Swapping residues in an antibody Fv against an SMI1/KNR4 family protein

The target, an SMI1/KNR4 family protein from Gammaproteobacteria: MMYRELFEYPDNPASEEEIDHIKRWCGSFLPQDYLRFLRECNGAETPKGSASPDDSVVLWGAMESCELTEAYCYMDYIPRTLAIGSDGGGESIIFDRSQGETPDNWPIYRVPMGDLCLESMVLLAASFKEWREAGFPLKFENA

The starting Fv, heavy and light variable domains: VH: QITLKESGPTLVKPTQTLTLTCTVSGFSLTDYLVHWIRQPPGKALEWLGVIINLRGAEYNAAFMSRLTITKDNSKNQVVLTMNNMDPVDTATYYCARLDSLYLPLDYWGQGTLVTVSS VL: DIQMTQSPSSLSASVGDRVTITCKASQDIFKYLAWYQQKPGKAPKLLIYDASRRATGVPDRFSGSGYGTDFTFTISSLQPEDIATYFCQQHFSIRATFGQGTKLEIK

Predicted starting complex, target first:
Amino acid sequence: MMYRELFEYPDNPASEEEIDHIKRWCGSFLPQDYLRFLRECNGAETPKGSASPDDSVVLWGAMESCELTEAYCYMDYIPRTLAIGSDGGGESIIFDRSQGETPDNWPIYRVPMGDLCLESMVLLAASFKEWREAGFPLKFENA
Amino acid sequence: QITLKESGPTLVKPTQTLTLTCTVSGFSLTDYLVHWIRQPPGKALEWLGVIINLRGAEYNAAFMSRLTITKDNSKNQVVLTMNNMDPVDTATYYCARLDSLYLPLDYWGQGTLVTVSS
Amino acid sequence: DIQMTQSPSSLSASVGDRVTITCKASQDIFKYLAWYQQKPGKAPKLLIYDASRRATGVPDRFSGSGYGTDFTFTISSLQPEDIATYFCQQHFSIRATFGQGTKLEIK
Repeated sequence: MMYRELFEYPDNPASEEEIDHIKRWCGSFLPQDYLRFLRECNGAETPKGSASPDDSVVLWGAMESCELTEAYCYMDYIPRTLAIGSDGGGESIIFDRSQGETPDNWPIYRVPMGDLCLESMVLLAASFKEWREAGFPLKFENA
Repeated sequence: QITLKESGPTLVKPTQTLTLTCTVSGFSLTDYLVHWIRQPPGKALEWLGVIINLRGAEYNAAFMSRLTITKDNSKNQVVLTMNNMDPVDTATYYCARLDSLYLPLDYWGQGTLVTVSS
Repeated sequence: DIQMTQSPSSLSASVGDRVTITCKASQDIFKYLAWYQQKPGKAPKLLIYDASRRATGVPDRFSGSGYGTDFTFTISSLQPEDIATYFCQQHFSIRATFGQGTKLEIK
């Protein structure tokens, strides 16, 4: 299956300038599967029901991810965040860049946008690659 | 149905403290940010601030010395407190929800007019 | 803070006319520009977000365009019910800022 076929409404590929920008912003290499995402669809939406019935995930492009992480104060409340999208129901999807031995091991969390703090983070996957291979799951604890 | 409704006094005397309550329904305050915005009669909308979590808010620098925004997630309430009211603070006060997906202010309360006069 | 400068401040047009309103940001806000309609005594209603995306239920005659600092809002064929004040707002930053508004009147 082609990578773009995993998504609805895939945007055009990120330019090399946009990729260089987010790398400089992070101060590191990116997770390889996430870099592939940006290079094939610089922002996209998962199909409804891909993560759970009636749910979809919107993933932001390279520029949006780093600029919105700053402009919406994520790092003031969760240090070393890279926010990469939303579930459309009030949850932000983030990398925690403080964990893992390399960027390939940055874990994926969801966190309520109305309660940005370390205590509210819920682990979704140990990496972007694992999260994508699992179908972009959203885990709602005891709902 | 997603709703927001502002409530509180409509007349306040100069130097008094204004307290307004935004009561929300159809969404959780742990999931969505709620902003306070005001509009003086015949003038532009003016952002006041937003509650981020139980311990932190972001404020417009022009108001931060006399403005406090708090919330109670279990009561679905966001509370604006503004000290030392002046006649220039006469305005319609709105609360509005930030959409979590695309980030516009997608739902607004009907607003409440607060008149500050002797 | 990001300043939004809107022009014109008022506009008079006939039913069926094409109406154009502009908004300039003091810094790059990419696509993150919204347009609101506010009728007298009512709360603002979201029409456009991300510069060009119509909110649900908004008629096709309303459109927007722009990127970076310069943005345009258009009503392709003015209707009597479009009498309102129109505001731009940047949603790039959590610290929302608004244009001063354009009062639209029908001749």

Numbering is sequential along each chain. The site on the target includes a helical stretch from Met63 to Tyr72, an acidic patch at Glu45 and Asp55, a glycine-rich loop between Ser86 and Glu91, and the segment from Pro112 to Leu116. The light chain faces the helical stretch, while the heavy chain shares it and covers most of the rest. All structures and binding effects here are computed, not measured, with each verdict reflecting how a structure prediction model rates the interface.

Q: What does lysine in place of heavy Leu101, in CDR-H3, do?

A: It is predicted to be helpful and is carried forward. Leucine rests against target Val58, Ser86 and Gly88. Lysine still reaches Val58 and Gly88, and adds a salt bridge to target Asp55 and hydrogen bonds to Ser56. Its hydrocarbon stem probably stands in for leucine while its charged tip suits the acidic patch.

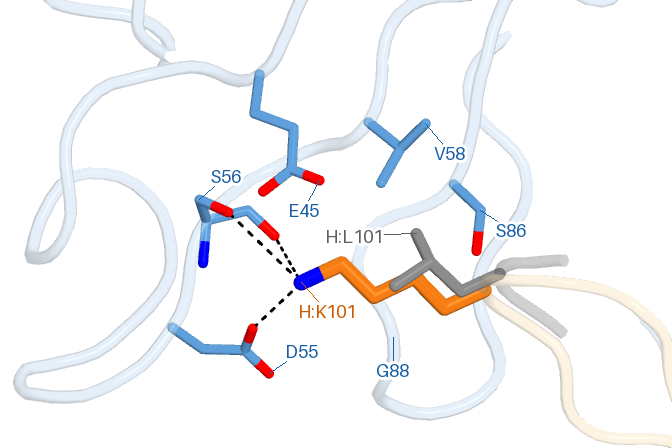
Lysine (orange) in place of heavy Leu101 (gray), with target residues including Asp55, Ser56 and Val58 in blue. In every panel, a dashed line is a polar contact in that particular model; the discussion ignores those that don't recur across predictions.

Q: How does phenylalanine in place of light His91, in CDR-L3, fare?

A: It ranks worse than the best design so far, so histidine stays. Either residue hydrogen-bonds to target Tyr72 through its own backbone, so the contacts do not explain the drop.

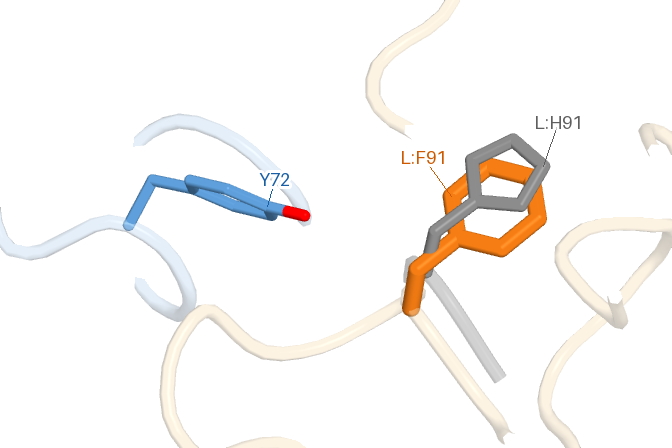
Phenylalanine in place of light His91, beside target Tyr72.

Q: What follows from methionine in place of light Phe30, in CDR-L1?

A: The modelled interaction gets stronger, and the swap is kept. Phenylalanine lies against target Met63 and Glu67, and methionine reaches Glu64 as well. A flexible side chain may follow this helix better than a rigid ring. The gain comes despite losses elsewhere, including the salt bridge from heavy Lys101 to target Asp55.

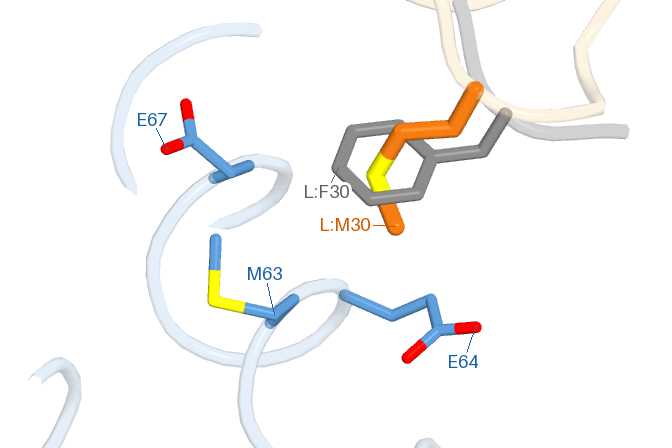
Methionine in place of light Phe30, with target Met63, Glu64 and Glu67.

Q: What about tyrosine in place of heavy Leu103, in CDR-H3?

A: This swap is predicted to be harmful and is dropped. Leucine sits among target Leu68, Tyr72 and Met113. Tyrosine trades Leu68 for Trp60 and hydrogen-bonds to target Tyr74, while light Phe92 loses touch with target Ala71. The new bond may not repay the cost of fitting a hydroxyl into these largely hydrophobic surroundings.

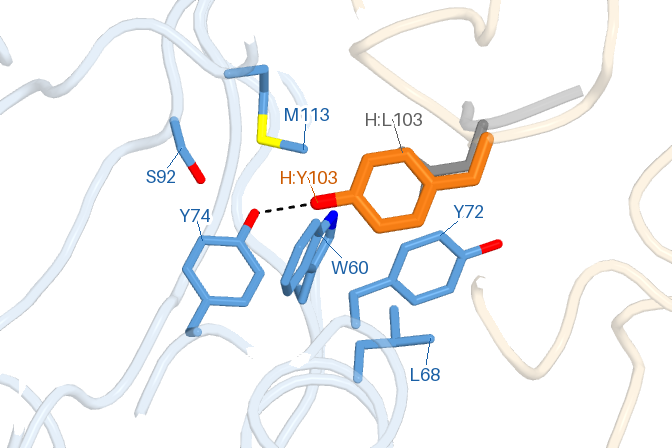
Tyrosine in place of heavy Leu103, among target Trp60, Leu68, Tyr72, Tyr74 and Met113.

Q: What happens in CDR-H1 with tyrosine in place of heavy Asp31 and phenylalanine in place of heavy Tyr32?

A: The pair scores above the best design so far, and both swaps are carried forward. Aspartate touches target Gly90 but puts a negative charge near Glu91. Tyrosine removes that likely repulsion and spreads over target Gly90, Glu91 and Pro112. At heavy position 32, either ring lies on target Gly89 and Gly90. Elsewhere, heavy Lys101 regains its bridge to target Asp55, while heavy Leu103 loses target Leu68 and Met113. This round alone cannot divide the credit.

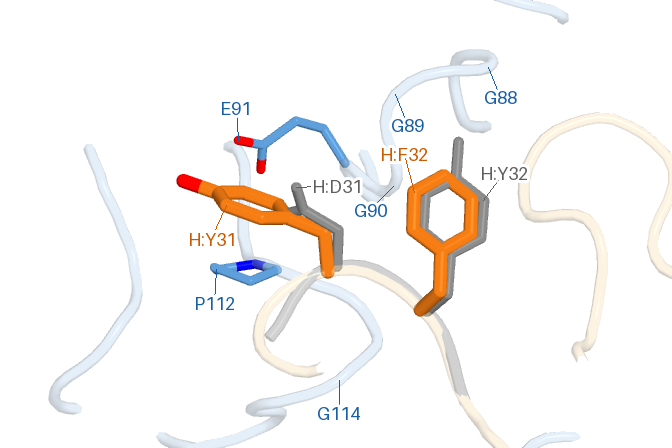
Tyrosine and phenylalanine in place of heavy Asp31 and Tyr32, with target Gly89, Gly90, Glu91 and Pro112.

Q: How does the design respond to valine in place of heavy Ile52, in CDR-H2, together with tyrosine in place of heavy Lys101?

A: It is less likely to bind, by the model, and neither swap is kept. Valine preserves isoleucine's contacts with target Tyr77, Asp115 and Leu116. Tyrosine keeps a hydrogen bond to target Ser56 but gives up the salt bridges that lysine now makes to Glu45 and Asp55. Neighbouring heavy Tyr102 also loses target Glu45 and Val58. The missing charge is the likelier cause, though the swaps are not separated.

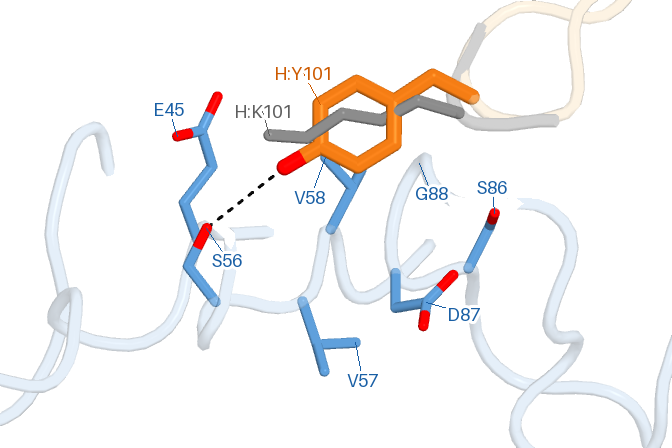
Tyrosine in place of heavy Lys101, with target Glu45, Ser56, Val58 and Asp87.

Q: What does tryptophan in place of heavy Leu103 do?

A: It ranks about the same, so leucine stays. In the best design so far, leucine touches only target Tyr72, whereas tryptophan also reaches Trp60, Leu68, Tyr74 and Met113. There seems to be room for a large ring, but wider contact brings no predicted gain.

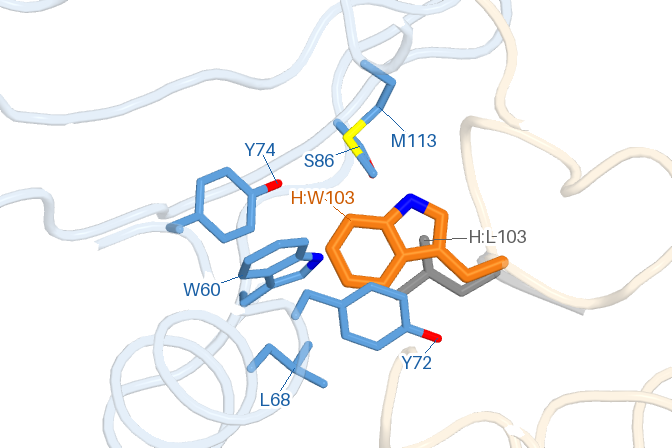
Tryptophan in place of heavy Leu103, among target Trp60, Leu68, Tyr72, Tyr74 and Met113.

Q: And phenylalanine in place of heavy Leu98, in CDR-H3?

A: The modelled interaction gets weaker, and leucine remains. Both side chains lean on target Tyr72, but with phenylalanine, heavy Ser100 and Lys101 lose their hydrogen bonds to the backbone of target Asp87. The bulkier ring may nudge CDR-H3 out of position.

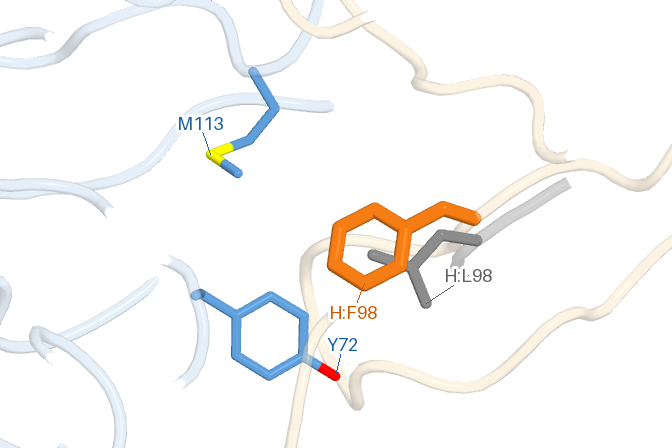
Phenylalanine in place of heavy Leu98, with target Tyr72 and Met113.

Q: What comes of lysine in place of heavy Tyr102, in CDR-H3, plus leucine in place of light Ser93, in CDR-L3?

A: The pair ranks far worse and is discarded. Tyrosine hydrogen-bonds to target Glu45 and rests on Val58, whereas lysine finds no lasting partner despite the nearby acid. Serine only grazes target Ala71 and Tyr72, and leucine settles against Ala71. Heavy Ser100 and Lys101 lose hydrogen bonds too. Removing the tyrosine is a plausible cause, but the light swap may contribute.

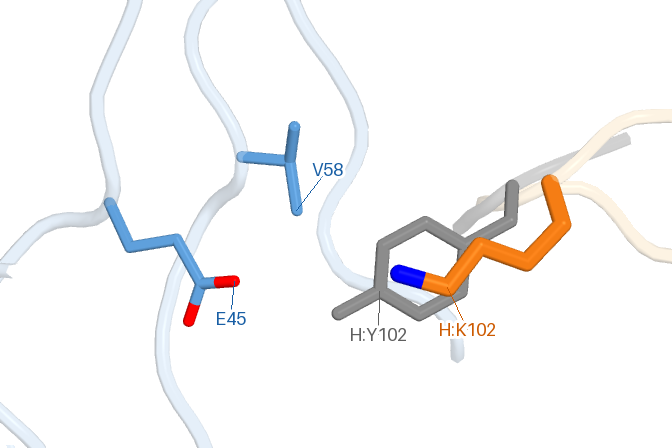
Lysine in place of heavy Tyr102, with target Glu45 and Val58.

Q: How about phenylalanine in place of heavy Leu103 with methionine in place of light Ser93?

A: This design scores far below the best design so far, and both swaps are dropped. Phenylalanine adds target Trp60, Leu68 and Met113 to the Tyr72 contact, and methionine meets target Ala71. However, hydrogen bonds disappear between heavy Thr30 and target Asp115, and between CDR-H3 and target Asp87. Added bulk may shift how the Fv sits, though neither swap can be blamed alone.

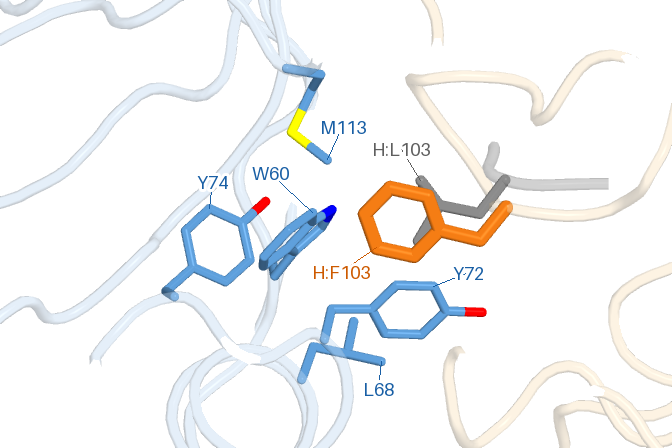
Phenylalanine in place of heavy Leu103, among target Trp60, Leu68, Tyr72 and Met113.

Q: What does asparagine in place of light Ser93 do?

A: It is predicted to be harmless but no improvement, so serine stays. Asparagine makes fuller contact with target Ala71, while light Phe92 loses its own contact there, and the changes may cancel. Tolerance of asparagine does not show that leucine or methionine would be tolerated.

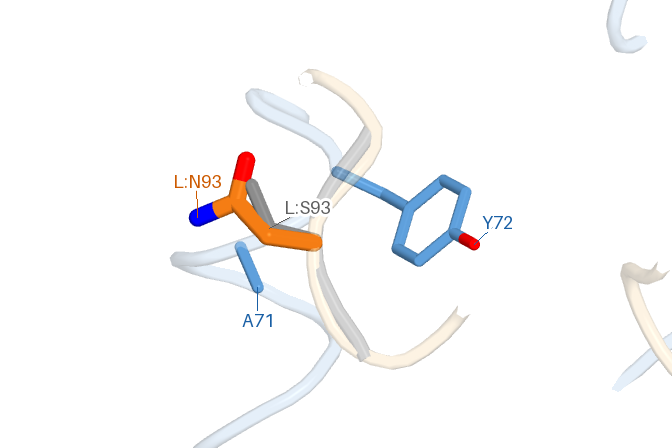
Asparagine in place of light Ser93, beside target Ala71 and Tyr72.

Q: How does lysine in place of light Met30 fare?

A: It scores about level with the best design so far, which keeps methionine. Lysine forms a salt bridge with target Glu67 but gives up methionine's contacts with target Met63 and Glu64, apparently an even trade.

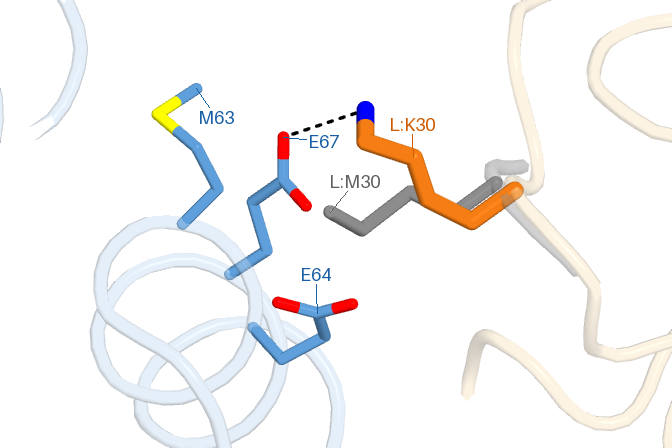
Lysine in place of light Met30, with target Met63, Glu64 and Glu67.

Q: What about threonine in place of heavy Leu29, in CDR-H1?

A: The modelled interaction is essentially unchanged, and leucine stays. Either residue merely brushes target Gly114, which probably explains the indifference.

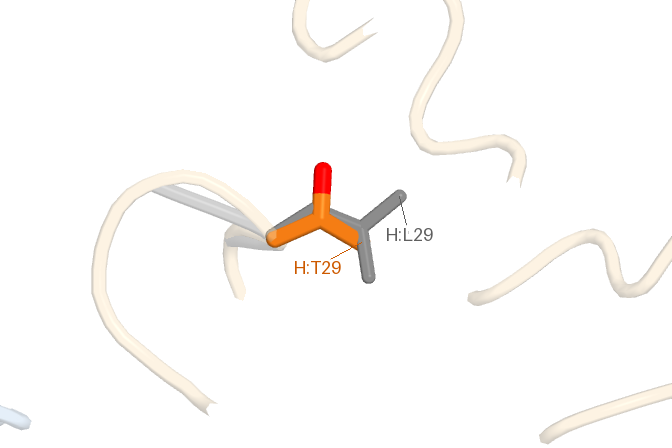
Threonine in place of heavy Leu29, with no target residue near enough to draw.

Q: What happens with aspartate in place of heavy Tyr31?

A: This return to the starting residue ranks worse, so tyrosine is retained. Aspartate keeps target Gly90, loses the ring's contacts with Glu91 and Pro112, and again sets like charges close together. CDR-H3 also loses hydrogen bonds to target Asp87. Because heavy Phe32 is unchanged, this round shows that Tyr31 itself is predicted to be helpful.

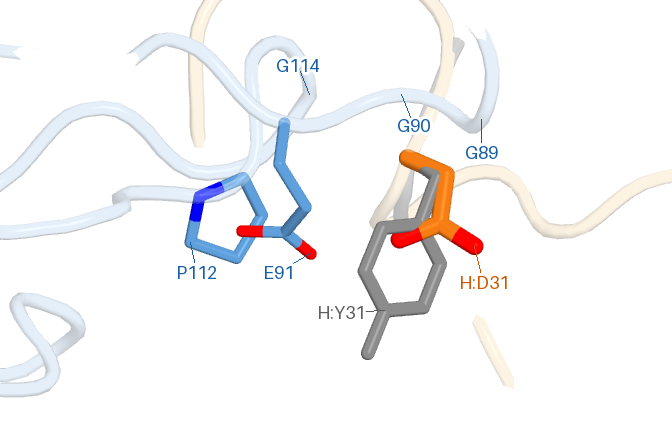
Aspartate in place of heavy Tyr31, with target Gly90, Glu91 and Pro112.

Q: What does tyrosine in place of heavy Ser100, in CDR-H3, do?

A: The design is far less likely to bind, by the model, and serine stays. Serine's hydroxyl hydrogen-bonds to the backbone of target Asp87 and Gly90. Tyrosine keeps the backbone bond to target Ser86 and touches Gly90 and Met113, but those hydroxyl bonds vanish, as does the backbone link from heavy Lys101 to target Asp87. A small polar residue probably fits this loop in a way that a large ring cannot.

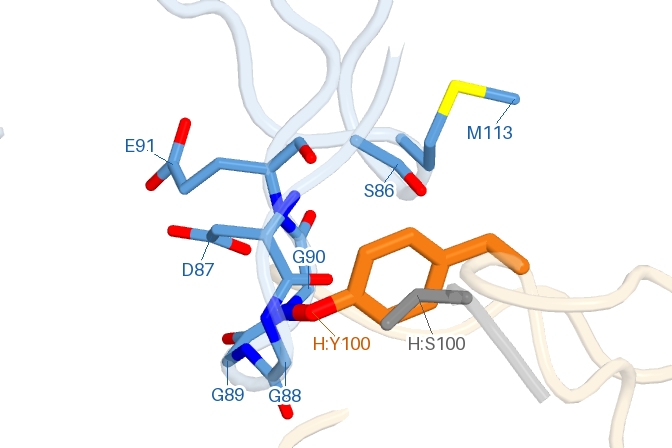
Tyrosine in place of heavy Ser100, with target Ser86, Asp87, Gly90 and Met113.

The best design overall carries heavy Tyr31, Phe32 and Lys101 with light Met30. It ranks far better than the start, and its interface is predicted with confidence.

Its sequence: VH: QITLKESGPTLVKPTQTLTLTCTVSGFSLTYFLVHWIRQPPGKALEWLGVIINLRGAEYNAAFMSRLTITKDNSKNQVVLTMNNMDPVDTATYYCARLDSKYLPLDYWGQGTLVTVSS VL: DIQMTQSPSSLSASVGDRVTITCKASQDIMKYLAWYQQKPGKAPKLLIYDASRRATGVPDRFSGSGYGTDFTFTISSLQPEDIATYFCQQHFSIRATFGQGTKLEIK

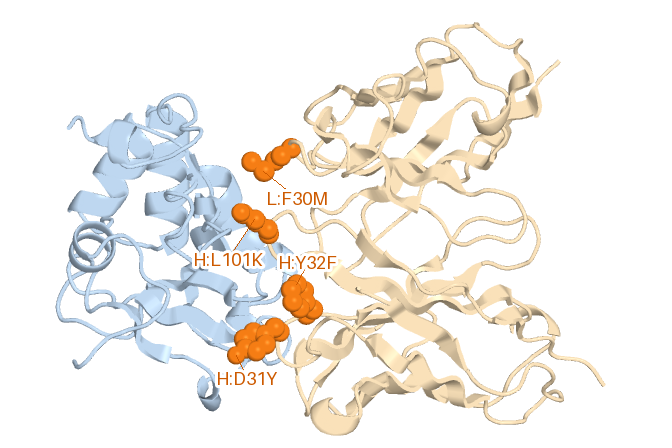
The whole complex, with the target pale blue, the Fv pale orange and the side chains that differ from the start as orange spheres.

Against this target, the predictions favor a CDR-H3 with a small hydrogen-bonding serine at heavy 100 for the glycine-rich loop and a long, positive lysine at heavy 101 for target Glu45 and Asp55. Tyrosine at heavy 102 probably supports them. They also favor tyrosine at heavy 31 beside target Glu91, while the separate value of heavy Phe32 is untested. Along the helical stretch, they prefer a flexible methionine or lysine at light 30, with heavy Leu98 and light His91 kept beside target Tyr72, and leucine or tryptophan at heavy 103.

They disfavor an acid at heavy 31, tyrosine at heavy 100 or 103, and phenylalanine at heavy 98 or light 91. Extra contact alone is not reliably rewarded, and the designs that lose CDR-H3's hydrogen bonds to the backbone of target Asp87 consistently rank worse.